Single replacements in a nanobody designed against a YdaS/YdaT antitoxin

The target was the YdaS/YdaT antitoxin of a toxin-antitoxin system from Alteromonadales.

Target sequence: MNNIAKAVKIYGGQTKLGNALGVKQASVWDWMNKYGQAPAKYITRISELTNGQVTIDELLADHVKTDKESAA

Starting nanobody (VHH), numbered sequentially along the chain: QVQLVETGGGLVQAGGSLRLSCAASGRTFSSYVMAWFRQAPGTEREFVALILSEGTTAYADSVKGRFVISRDNDKNMAYLQMNSLKSEDTAIYYCGAYDEDRFGNLFSSSDYDYWGQGTQVTVSS

Modelled complex:
Amino acid sequence: MNNIAKAVKIYGGQTKLGNALGVKQASVWDWMNKYGQAPAKYITRISELTNGQVTIDELLADHVKTDKESAA
Amino acid sequence: QVQLVETGGGLVQAGGSLRLSCAASGRTFSSYVMAWFRQAPGTEREFVALILSEGTTAYADSVKGRFVISRDNDKNMAYLQMNSLKSEDTAIYYCGAYDEDRFGNLFSSSDYDYWGQGTQVTVSS
Repeated sequence: MNNIAKAVKIYGGQTKLGNALGVKQASVWDWMNKYGQAPAKYITRISELTNGQVTIDELLADHVKTDKESAA
Repeated sequence: QVQLVETGGGLVQAGGSLRLSCAASGRTFSSYVMAWFRQAPGTEREFVALILSEGTTAYADSVKGRFVISRDNDKNMAYLQMNSLKSEDTAIYYCGAYDEDRFGNLFSSSDYDYWGQGTQVTVSS
């Protein structure tokens, strides 16, 4: 399980996390399932929302592990 | 579009210090992750440090505790303070910018959108 998916589970679901971040549930689904990472824009806030249970370093580590399609 | 210019490179004795600057021009500096990479002869460009738009940093293990990345969003500047320099730090240092909304590998030079021309750092022993 990538760290963005762990954060979604801890926070209580894709819709709940999306609402807290101001993004659509479909975007959170893409982070978990298509890209395996959250964009850098949201990493600090996601960590805060989990009360640090998923750390910034863990969310950054998703950027190293993924070999799914690059955004470019 | 962002144009990046590095300054501050030079020759320094081992154990010494040097501060690199990266001046950015163009749109929206504050929406980029800024990073320093370096390249020694015969090697690929390797990650050194990054700083997120809100100020959170990450470092390569080889430079932790010695290098400090920082940014000034009001002046469109990123900086790399390099302390306790070693001969293995000799390289061309590049400033890179990565759109914070993109997906990819923040630690891979191939995924960065914009680069400066580089500045040479030479550490004599």

All structures, and all verdicts on whether a replacement strengthened, weakened or maintained binding, came from computation rather than measurement.

1. L52H, in CDR2, caused a large decrease in predicted affinity. Leu52 had made only glancing contact with target Ala40 and Thr44, and with histidine in its place the complex could not be modelled reliably. There were therefore no new contacts to interpret, although a rigid, polar ring may have been a poor substitute for an aliphatic chain here. The starting design remained the parent sequence.

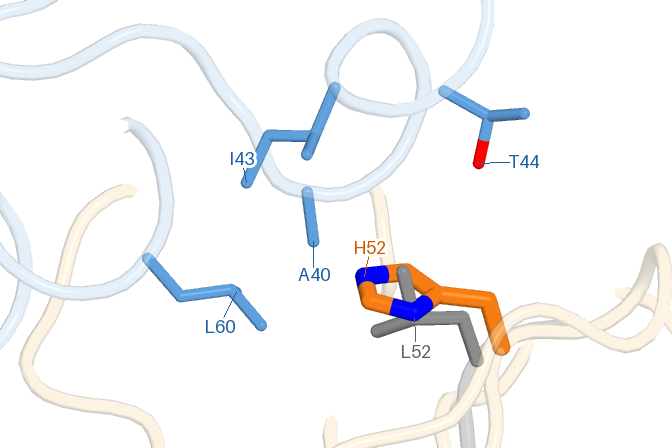
Close-up of L52H with target Ala40, Ile43, Thr44 and Leu60, showing the old side chain in gray, the new one in orange and the target's residues in blue. Dashes in these pictures mark polar contacts in a single prediction; the text goes by what most predictions agree on, which may be fewer bonds.

2. V33I, in CDR1, lowered predicted affinity. Val33 had just grazed target Ala40, whereas the larger isoleucine packed against it. In CDR3, Asn105 gained packing and a hydrogen bond to the backbone at target Val64, and Phe107 reached target His63. These added contacts did not explain the decline, and valine was kept.

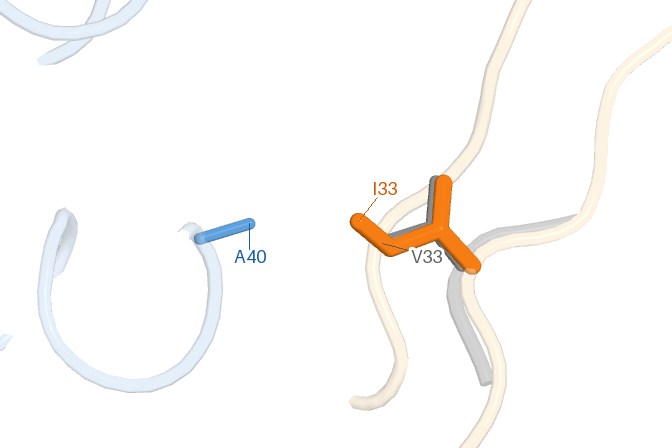
The V33I replacement beside target Ala40.

3. T56S, in CDR2, was predicted to stabilize the complex. Thr56 had rested against target Ile56; serine preserved that contact and added a hydrogen bond to target Thr44. Removing the methyl group may have freed the hydroxyl to turn toward its partner. This mutant became the parent sequence.

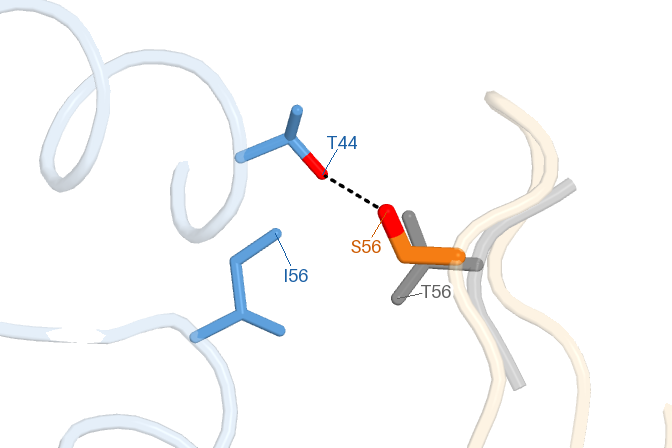
T56S, shown with target Thr44 and Ile56.

4. With V33T, predicted affinity was much lower than that of the parent sequence. Threonine brushed target Ala40 just as valine had, but nanobody Leu52 lost its packing against target Ile43. Threonine resembles valine in shape and exchanges one methyl group for a hydroxyl. Together with V33I, this suggested that position 33 needed both the size and the nonpolar character of valine, perhaps to support neighboring side chains. Val33 was again retained.

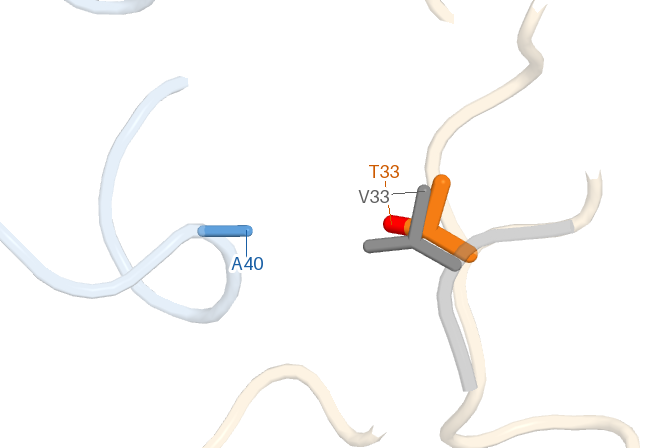
The V33T replacement next to target Ala40.

5. F107L, in CDR3, decreased predicted affinity. The phenylalanine ring had spanned target Leu60 and Val64, two nonpolar residues on the same helix, while leucine reached only Val64. Nanobody Ser56 also lost contact with target Ile56. Asn105 of the nanobody gained packing and a hydrogen bond with target Asp67, but this apparently did not compensate for poorer coverage of the hydrophobic patch. The replacement was discarded.

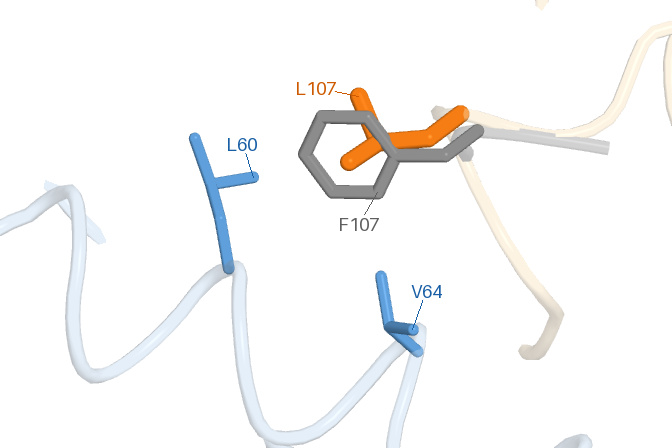
F107L with target Leu60 and Val64.

6. N105K, in CDR3, left predicted affinity essentially unchanged. Asn105 had lain against target His63 and Val64, whereas lysine packed on target Lys65. Nearby, nanobody Leu106 formed a backbone-to-backbone hydrogen bond with target His63, and Phe107 gained contact with the same histidine. The loop seemed to have exchanged one set of contacts for another of similar value, and the parent sequence stayed as it was.

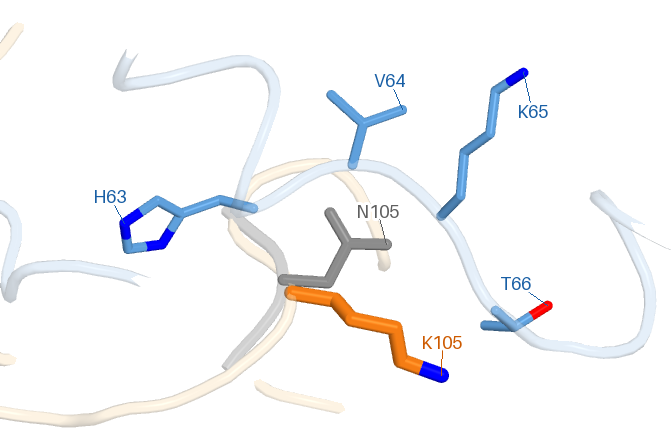
N105K alongside target His63, Val64, Lys65 and Thr66.

7. L52V was predicted to destabilize the complex severely. In the parent sequence Leu52 packed against target Ile43, but valine, one carbon shorter, made no consistent contact with the target. A new hydrogen bond from nanobody Asn105 to the backbone of target Val64, and contact between nanobody Phe107 and target His63, did not offset the loss. Hydrophobicity alone seemed insufficient without the reach of leucine, which was kept.

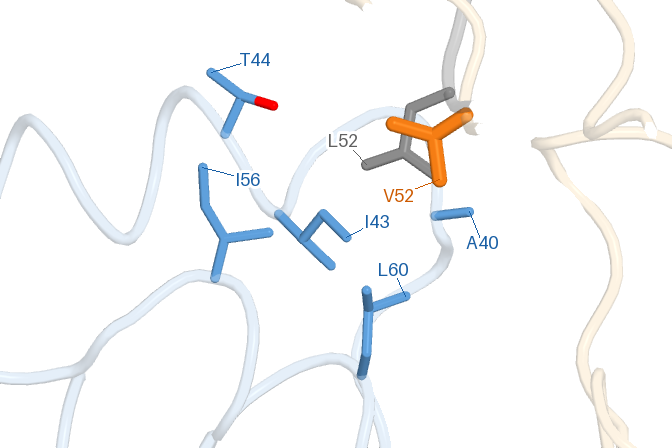
L52V with target Ala40, Ile43, Thr44, Ile56 and Leu60.

8. Predicted affinity increased with L106V, in CDR3. Both leucine and valine packed against target His63, but Val106 also hydrogen-bonded to it through the main chain. The compact, β-branched side chain may have favored a loop conformation suited to this part of the target. The bond was an uncertain explanation by itself, since a similar one had appeared with N105K without benefit. The parent sequence now carried T56S+L106V.

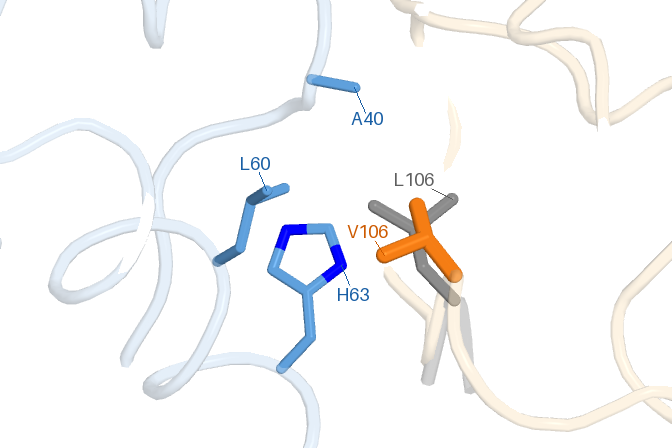
L106V, shown with target Ala40, Leu60 and His63.

9. E100S, in CDR3, made no appreciable difference to predicted affinity. Glu100 had formed backbone-to-backbone hydrogen bonds with target Ala40 and Lys41 and had packed on Lys41. Serine kept all of these and added packing on Ala40, while nanobody Val106 lost its hydrogen bond and packing with target His63. The main chain at position 100 thus appeared to matter more than the acidic side chain. The replacement was not adopted.

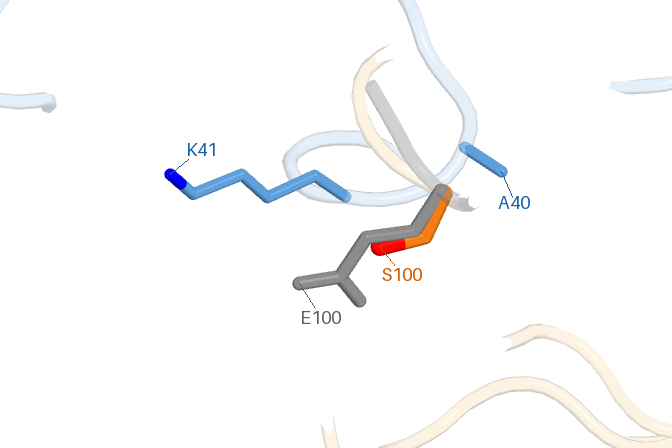
E100S beside target Ala40 and Lys41.

10. L52V, introduced this time into the T56S+L106V parent sequence, again reduced predicted affinity sharply. The packing of Leu52 on target Ile43 gave way to marginal contact with target Ala40 and Thr44, and nanobody Val106 lost its hydrogen bond to target His63. The same result in two backgrounds strengthened the inference that valine was too short for this site. Leu52 remained.

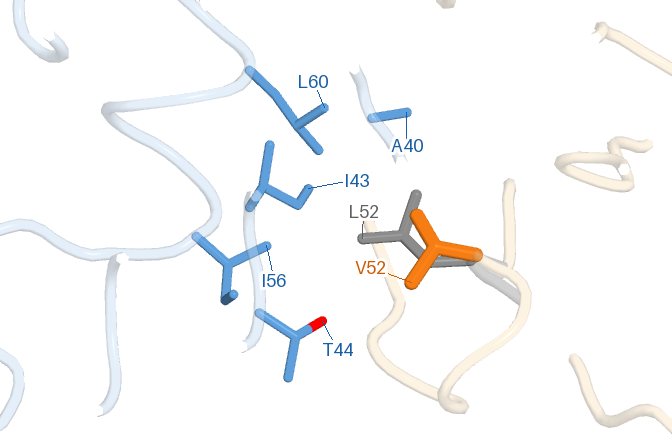
The L52V replacement among target Ala40, Ile43, Thr44, Ile56 and Leu60.

11. For N105S, predicted affinity was lower. Asn105 had by now come to lie against target His63, Val64 and Asp67. The smaller serine touched only His63, where it also hydrogen-bonded to the backbone. Nanobody Phe107 gained contact with that histidine, but Ser56 in CDR2 lost its hydrogen bond to target Thr44. The narrower footprint and the lost CDR2 bond may both have contributed, and asparagine was retained.

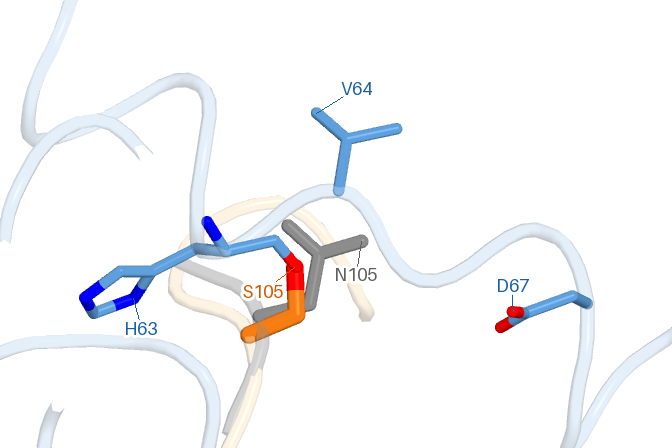
N105S with target His63, Val64 and Asp67.

12. D101L, in CDR3, raised predicted affinity. Asp101 had formed a salt bridge with target Lys41, and leucine packed against the same lysine instead. Lysine carries its charge at the end of a long aliphatic stem, which can serve as a hydrophobic surface. Covering that stem may have been worth more than the ion pair, whose benefit is often offset by the cost of stripping water from both charges. The replacement was carried forward, making T56S+D101L+L106V the parent sequence.

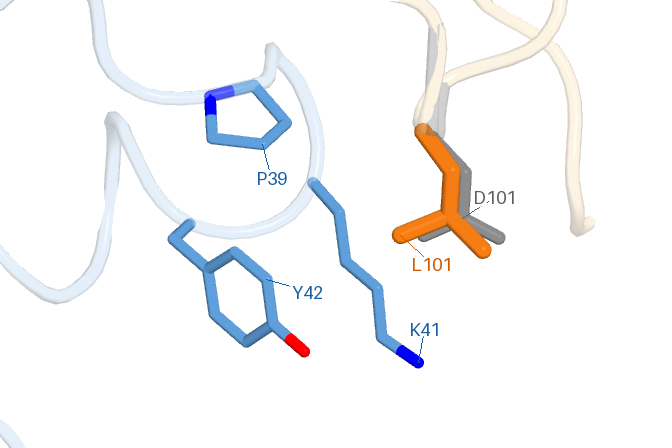
D101L, shown with target Pro39, Lys41 and Tyr42.

13. Predicted affinity stayed about the same with E100I. Isoleucine reproduced the contacts of glutamate, namely the main-chain hydrogen bonds to target Ala40 and Lys41 and the packing on Lys41. Acidic, small polar and hydrophobic residues had now performed alike here, as expected for a position that engaged the target mostly through its backbone. Glu100 was left in place.

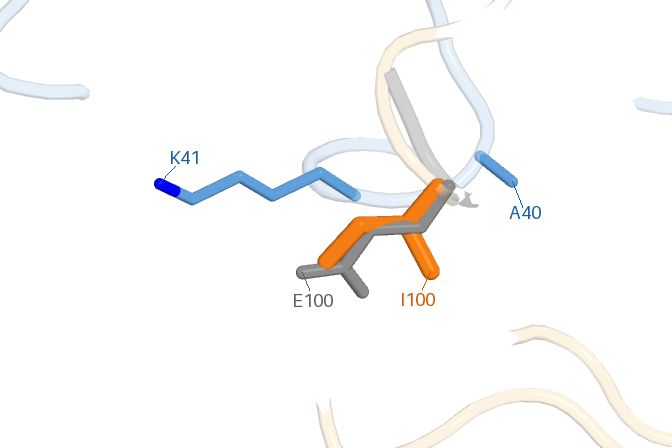
E100I next to target Ala40 and Lys41.

14. Y98E, in CDR3, produced a large drop in predicted affinity. Tyr98 had made only slight contact with target His63, and glutamate made no steady contact at all. Nanobody Glu100 gained packing on target Ala40, but Leu52 lost its hold on target Ile43. The direct contact seemed too small to account for the effect, so the aromatic ring may instead have helped to position the binding loops, a role that a flexible, charged side chain could not fill. The mutant was set aside.

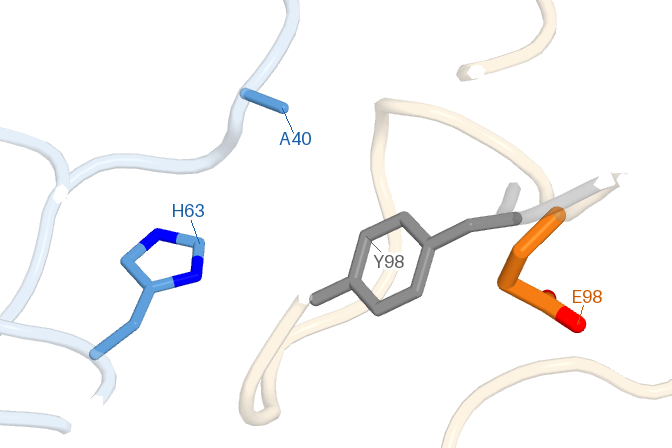
Y98E with target Ala40 and His63.

15. L50N, in CDR2, was predicted to destabilize the complex greatly. Leu50 had lain at the limit of contact with target Leu60, and asparagine had no persistent partner on the target. As with V33T and Y98E, nanobody Leu52 no longer packed on target Ile43. A polar amide probably disturbed the nonpolar surroundings that held Leu52 in place. The parent sequence was unchanged.

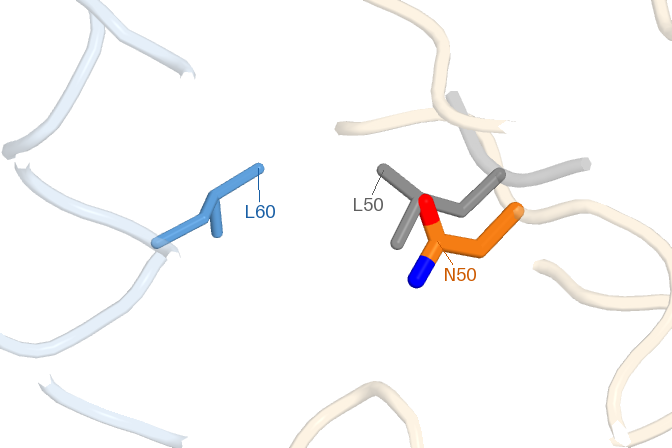
The L50N replacement near target Leu60.

16. N105Y decreased predicted affinity. Asn105 had packed on target His63, Val64 and Asp67 and had hydrogen-bonded to Asp67. Tyrosine kept the Val64 contact but otherwise extended to target Lys65 and Glu69, forming a hydrogen bond with the latter, while nanobody Val106 made a backbone-to-backbone hydrogen bond with target His63. The new partners lay toward the target's C-terminus and may have been less firmly held. Because lysine had also shifted to Lys65 without penalty, the contacts did not fully explain the decrease. Asn105 was kept.

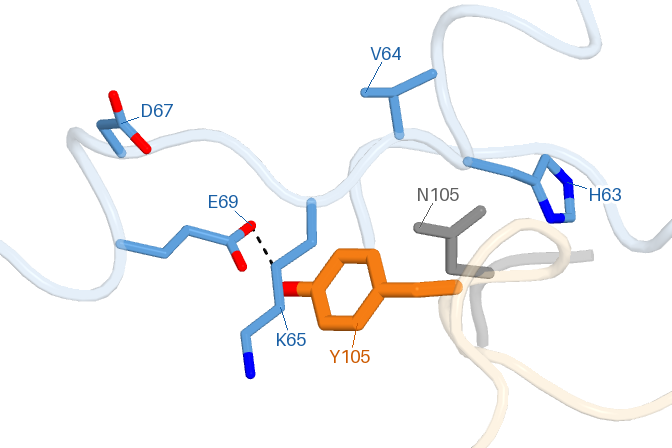
N105Y with target His63, Val64, Lys65, Asp67 and Glu69.

The best design overall was T56S+D101L+L106V. Its predicted affinity was much higher than that of the starting nanobody, and its interface was modelled with confidence.

Final sequence: QVQLVETGGGLVQAGGSLRLSCAASGRTFSSYVMAWFRQAPGTEREFVALILSEGSTAYADSVKGRFVISRDNDKNMAYLQMNSLKSEDTAIYYCGAYDELRFGNVFSSSDYDYWGQGTQVTVSS

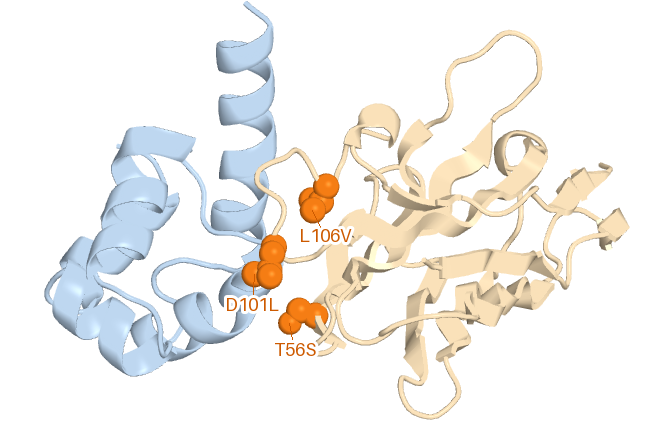
The whole final complex, with the target in pale blue, the nanobody in pale orange and the side chains that differ from the start as orange spheres.

The predictions favored an interface carried mainly by CDR3, with support from CDR2. In CDR3, they preferred leucine to aspartate at position 101 against target Lys41, a compact valine at 106 against target His63, and a phenylalanine at 107 broad enough to cover target Leu60 and Val64. Position 100 bonded to target Ala40 and Lys41 through its backbone and accepted varied side chains. Position 105 did best with asparagine, which reached target Asp67, or with lysine. Nanobody Phe103 packed on target Trp31, Tyr35, Gln37 and Pro39, and the backbone of Gly104 hydrogen-bonded to target Gln37 and His63; neither was replaced, so their importance was inferred from contacts alone. The close approach of nanobody Asp111 to the like-charged target Asp67 was also untested.

In CDR2, the predictions favored a leucine at position 52 to reach target Ile43 and a small serine at 56 to hydrogen-bond with target Thr44. They disfavored shortening Leu52 or making it histidine, reducing Phe107 to leucine, enlarging Val33, and placing serine or tyrosine at 105. Polar or charged replacements of Val33, Leu50 and Tyr98 were also to be avoided: these nanobody residues scarcely touched the target, yet each such change cost the contact between Leu52 and target Ile43 and greatly lowered predicted affinity.